# Designing a minibinder against a Cyanovirin-N domain-containing protein

The target is a Cyanovirin-N domain-containing protein.

Target sequence: MSFHGSATSIRVEDRSTLKAMLSNPDGEEIHCEIDLNSCIGNNNGCFEWGGENFAYTAHPDEPITFNLEGDDQVPVLRACLQDNEGNYHWRDINLAERIGNNGGEFCFN

Starting binder sequence: DAYFNSLSPEDRERELRNRAFYRFIQRLLQEFVRRFGDDRAAMRATLEREARENGYELTESPAPPGVGTVNVNQFLRAVEQLRRQQQRRQQQ

All structures and binding effects here are inferred by computation rather than measured.

## Helix 2 and the surface around target Y56

Modeling suggests that with L29A, in helix 2, the binder loses affinity. Binder L29 rests against target Y56, whereas alanine makes no lasting contact, probably because a methyl group cannot reach the ring. The leucine stays.

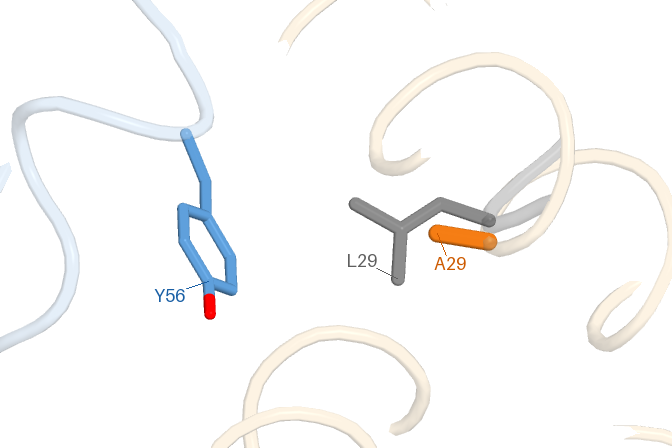
L29A beside target Y56, with the old side chain in gray, the new one in orange and the target in blue. In every panel, a dashed line is a polar contact in that particular model; the discussion ignores those that don't recur across predictions.

The combined Y22E, R23F and Q26Y substitutions in helix 2 greatly reduce predicted affinity. In the starting binder, Y22 lies against target R15, A55 and Y56, R23 pairs with target D61, and Q26 hydrogen-bonds to the backbone of target Y56 and A58. The variant cannot be placed reliably on the target, so its contacts are unknown, and it is dropped.

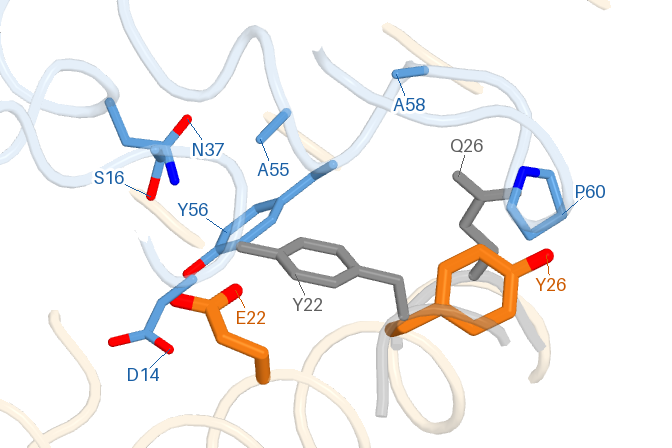
Q26Y and Y22E with target residues including A55, Y56, A58 and P60.

Think of E10A in helix 2, T46A in helix 3 and V67P in a loop as jointly neutral for predicted binding. Positions 10 and 46 have no steady partner before or after, and proline leans on target D14 as valine does. The starting sequence remains the best design so far.

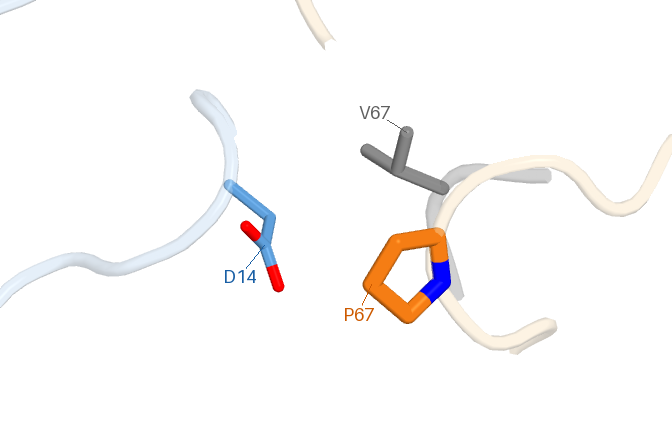
V67P beside target D14.

Within the binder, N18D and Q26R in helix 2, with R89K in helix 4, sharply decrease predicted affinity. N18D replaces a hydrogen bond to target D14 with a probably repulsive meeting of carboxylates. Binder R26 trades the backbone hydrogen bonds for a bond to target Q82, while K89 still touches target N84 and E85 but loses the bond to N84's backbone. Any of these could contribute, and none is kept.

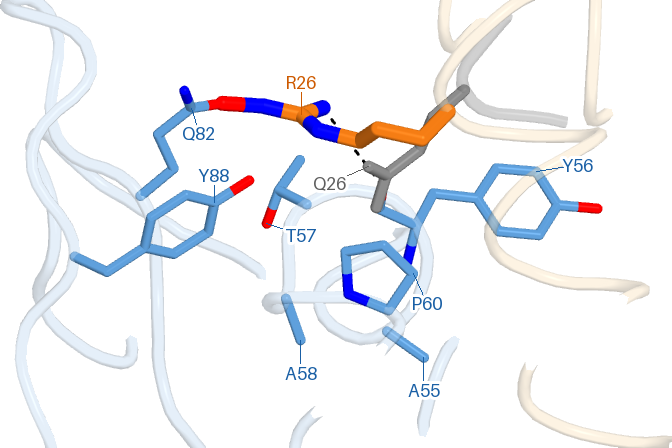
Q26R with target residues including Y56, A58, P60 and Q82.

The binder with Y22R and I25K in helix 2 and R77Q in helix 4 is predicted to fall far short of the best design so far. Charged groups replace side chains that cover target Y56, and the arginine that pairs with target E52 is gone. No dependable binding mode emerges, so a cost for burying charge is only a guess. The variant is discarded.

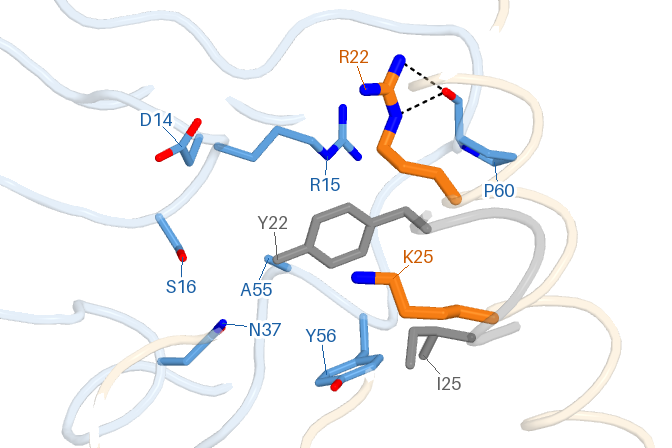
Y22R and I25K with target residues including R15, A55 and Y56.

## The binder's loop and the target's D61 to T65 stretch

The binder's loop is changed by P65K, and what follows is stronger predicted binding. Proline and lysine alike only graze target D35. Elsewhere, binder N18 settles against target R15 and binder Q74 gains a hydrogen bond to target Y56, though that bond also appears in weaker variants. Attraction to the aspartate or a more flexible loop might help, but the contacts do not settle it. P65K is carried forward.

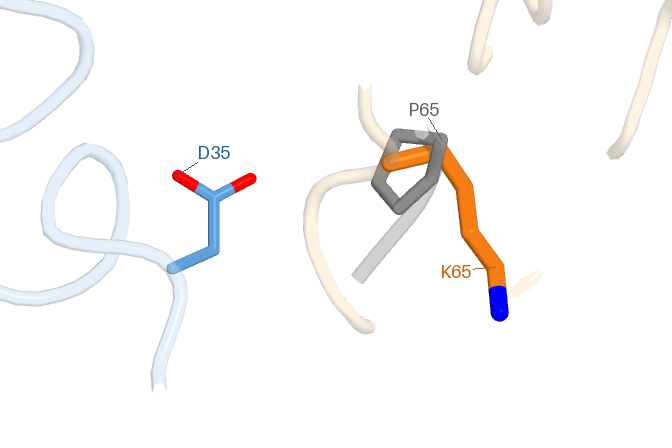
P65K near target D35.

Modeling suggests that with R19H in helix 2, plus R77Y and Q85S in helix 4, the binder loses much of its affinity. Beforehand, its R19 lies against target D61, R77 forms a salt bridge with target E52, and Q85 bonds to the backbone of target D83. Removing arginines from this acidic surface plausibly hurts, but the new complex is too uncertain to read. The mutations are dropped.

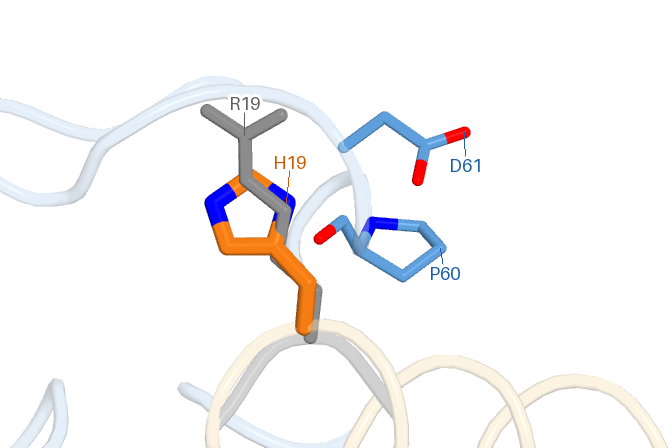
R19H with target P60 and D61.

The Y3I substitution in helix 1 reduces predicted affinity. Tyrosine sits against target P63, whereas isoleucine loses that contact and merely brushes target T65. Aromatic rings often stack well on proline, and a shorter, branched side chain is probably a poor replacement. Y3 stays.

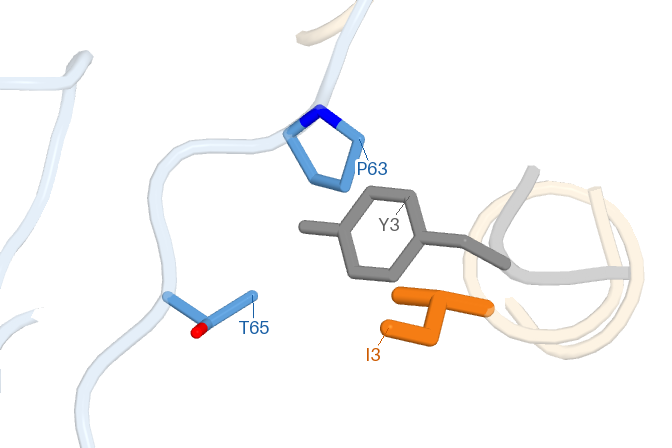
Y3I with target P63 and T65.

Think of Y3F, at the same site, as neutral for predicted binding. Phenylalanine keeps the contact with target P63 and also meets target T65, while binder E15 gains a salt bridge to target R15, to no net benefit. Beside the isoleucine result, this suggests that the ring matters and the hydroxyl is dispensable. The design keeps its tyrosine.

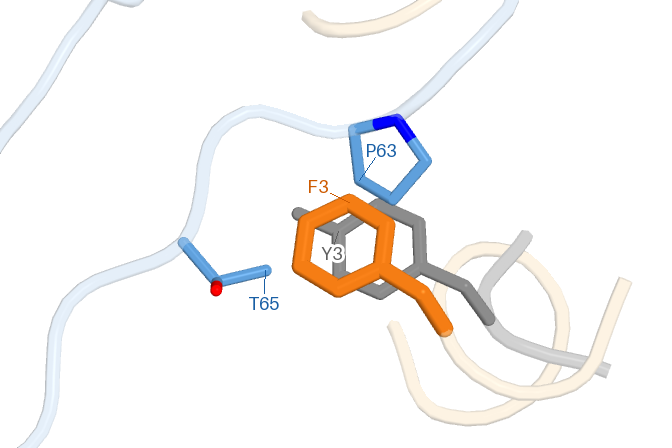
Y3F with target P63 and T65.

## Helices 2 and 4, from target E13 to N84

Within the binder, Y22S, Q26M and R77Q together greatly decrease predicted affinity. Binder S22 hydrogen-bonds to target R15 and touches P60 but no longer covers A55 and Y56. Binder M26 shifts to target T57, and Q77 cannot keep the salt bridge to target E52. Binder R14 also parts from target E13 and D14, so the disturbance seems to spread along helix 2. The variant is set aside.

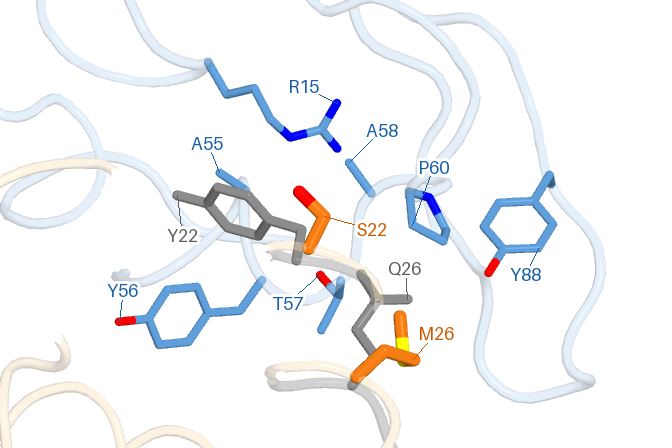
Q26M and Y22S with target residues including R15, Y56, T57 and P60.

The binder with A78L, in helix 4, is predicted to underperform the best design so far. Leucine keeps alanine's contact with target Y56 and adds target N53, but binder L29 loses its hold on Y56. The larger side chain probably crowds out a useful neighbor, so alanine stays.

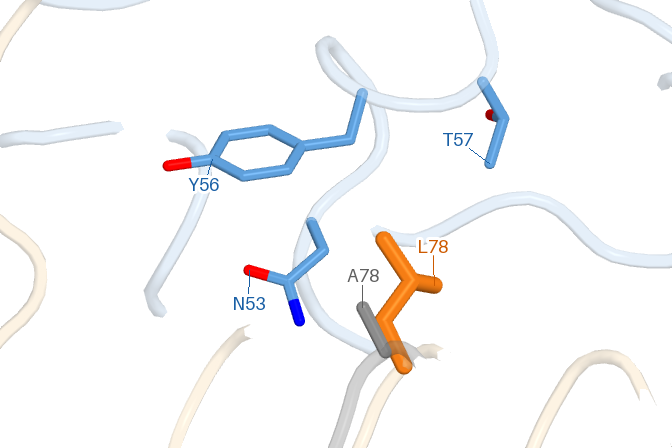
A78L with target N53, Y56 and T57.

Helix 2 is changed by R14Q, E15R and Y22F, and what follows is a severe impairment of predicted binding. R14Q removes the charge that pairs with target E13 and D14, E15R puts a positive charge at a site near target R15, and Y22F keeps the ring without its hydroxyl. Electrostatics is a reasonable suspect, but with no trustworthy model of the complex, none of the mutations can be cleared. All are dropped.

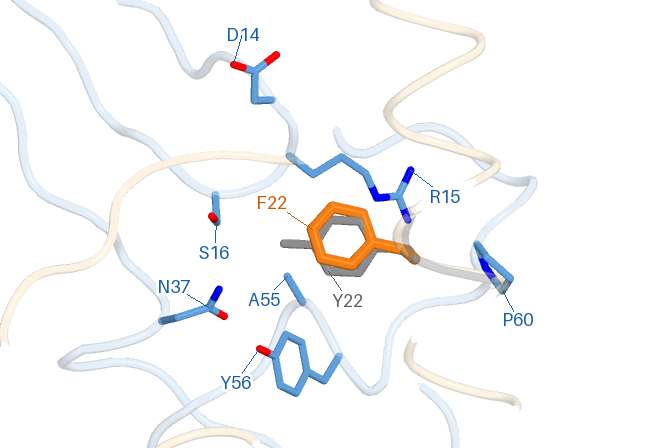
Y22F, with the variant laid onto the earlier design's pose, among target residues including R15, N37 and Y56.

Modeling suggests that with E15P and Q26N in helix 2 and Q74D in helix 4, the binder loses a great deal of affinity. Binder Q74 hydrogen-bonds to target N53 and Y56, whereas aspartate instead sits near the like charge of target E52. Binder N26 only skims the surface, and P15, with no steady partner, may strain its helix. The links from binder Y3 to target P63 and binder R14 to target E13 also disappear. Nothing is kept.

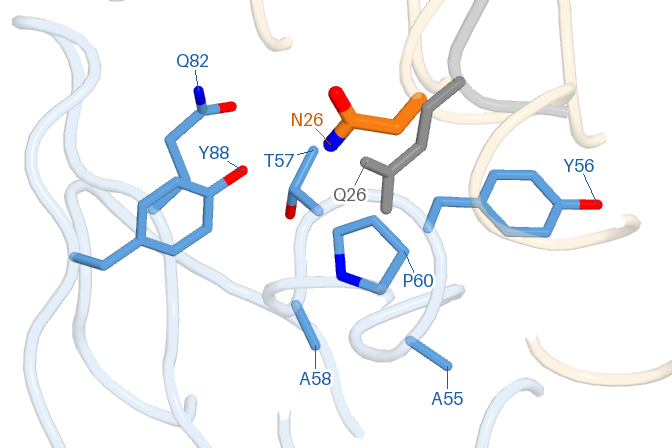
Q26N with target residues including Y56, A58, P60 and Q82.

The R88S substitution in helix 4 is neutral with respect to predicted affinity. Arginine has no persistent partner and serine only glances off target N84, so this position seems peripheral. The best design so far is unchanged.

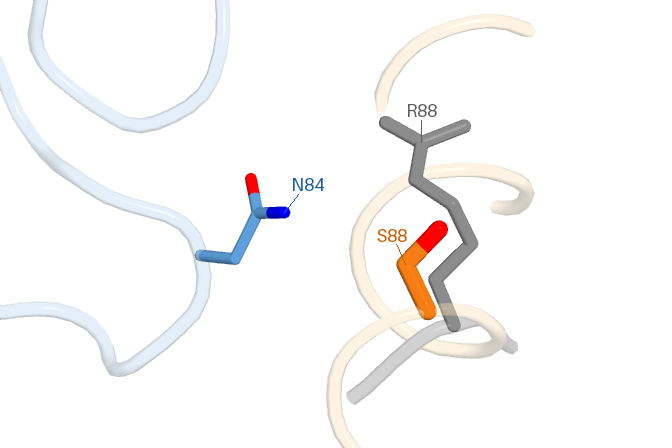
R88S near target N84.

## The target's E52 to D61 segment

Think of E15Y and Q26S in helix 2, with P64H in the loop, as a predicted upgrade to binding. Where binder E15 hardly reaches target R15, tyrosine hydrogen-bonds to the backbone of target D61. Binder H64 keeps proline's contacts with target N37 and S38 and adds a hydrogen bond to target E52, while binder Y22 now also meets target P60. Serine gives up Q26's backbone hydrogen bonds, so these appear dispensable in this setting. The gain cannot be assigned to any one mutation, and all three are carried forward.

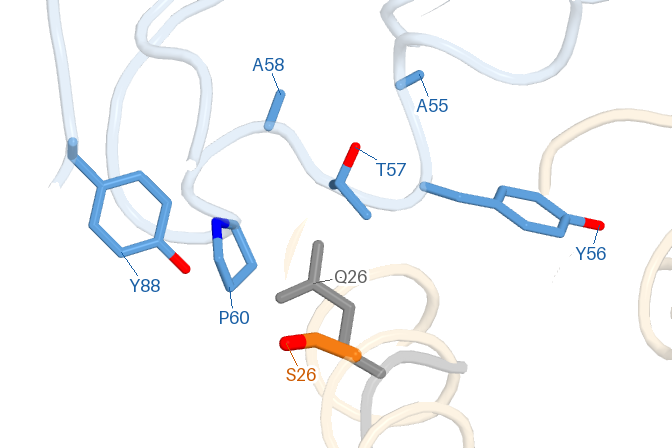
Q26S with target residues including Y56, A58 and P60.

Within the binder, R23G and I25V in helix 2, with R77V in helix 4, steeply decrease predicted affinity. They remove the arginines that pair with target D61 and E52 and shorten a side chain lying against target Y56. Glycine may also loosen the helix. The variant finds no convincing position on the target, so these explanations are tentative, and it is dropped.

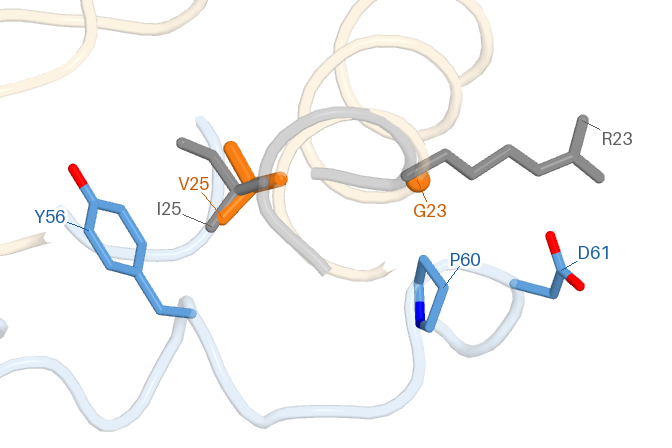
R23G and I25V with target Y56, P60 and D61.

The binder with N5F in helix 1, Y22N and R77N is predicted to trail the best design so far by a wide margin. Position 5 has no stable contact either way. Binder N22 still meets target R15 and P60 but loses A55, Y56 and a hydrogen bond to N37. Binder N77 scarcely reaches target E52, and binder Y3 and R14 lose their partners. New contacts, such as binder F75 against target Y56, apparently do not compensate, and the variant is discarded.

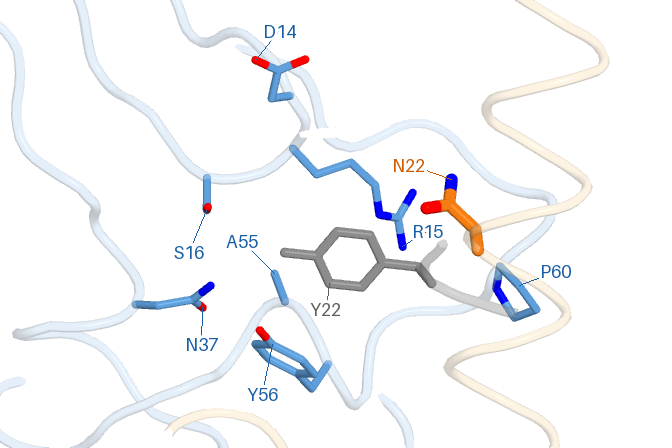
Y22N with target residues including R15, N37, Y56 and P60.

## The whole interface

The best design overall carries E15Y, Q26S, P64H and P65K. It is predicted to bind far better than the starting design, with a confidently modeled interface.

Final binder sequence: DAYFNSLSPEDRERYLRNRAFYRFISRLLQEFVRRFGDDRAAMRATLEREARENGYELTESPAHKGVGTVNVNQFLRAVEQLRRQQQRRQQQ

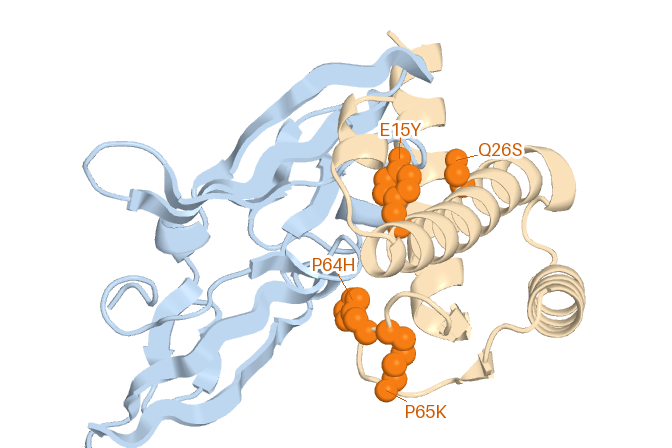
The final complex, with the target in pale blue, the binder in pale orange and the side chains that differ from the start as orange spheres.

The predictions favor a snug, largely nonpolar surround for target Y56, built from binder Y22, I25, L29 and A78 and edged by hydrogen bonds from Q74. Single mutations give the clearest evidence, supporting leucine's reach at binder position 29, a small side chain at 78, and an aromatic ring at 3 against target P63.

Around that core, they favor positive or hydrogen-bonding groups facing the target's acids: binder R14 at target E13 and D14, N18 at target D14, R23 at target D61, and R77 and H64 at target E52. Every variant that replaces binder Y22 or R77 fares far worse, although neither is changed alone. In the binder, lysine at 65 helps for unclear reasons, while Y15, S26 and H64 are supported only as a set.

The predictions argue against carboxylates beside target D14 or E52, against stripping away the salt-bridging arginines, and against trimming, charging or overfilling the nonpolar cluster around target Y56.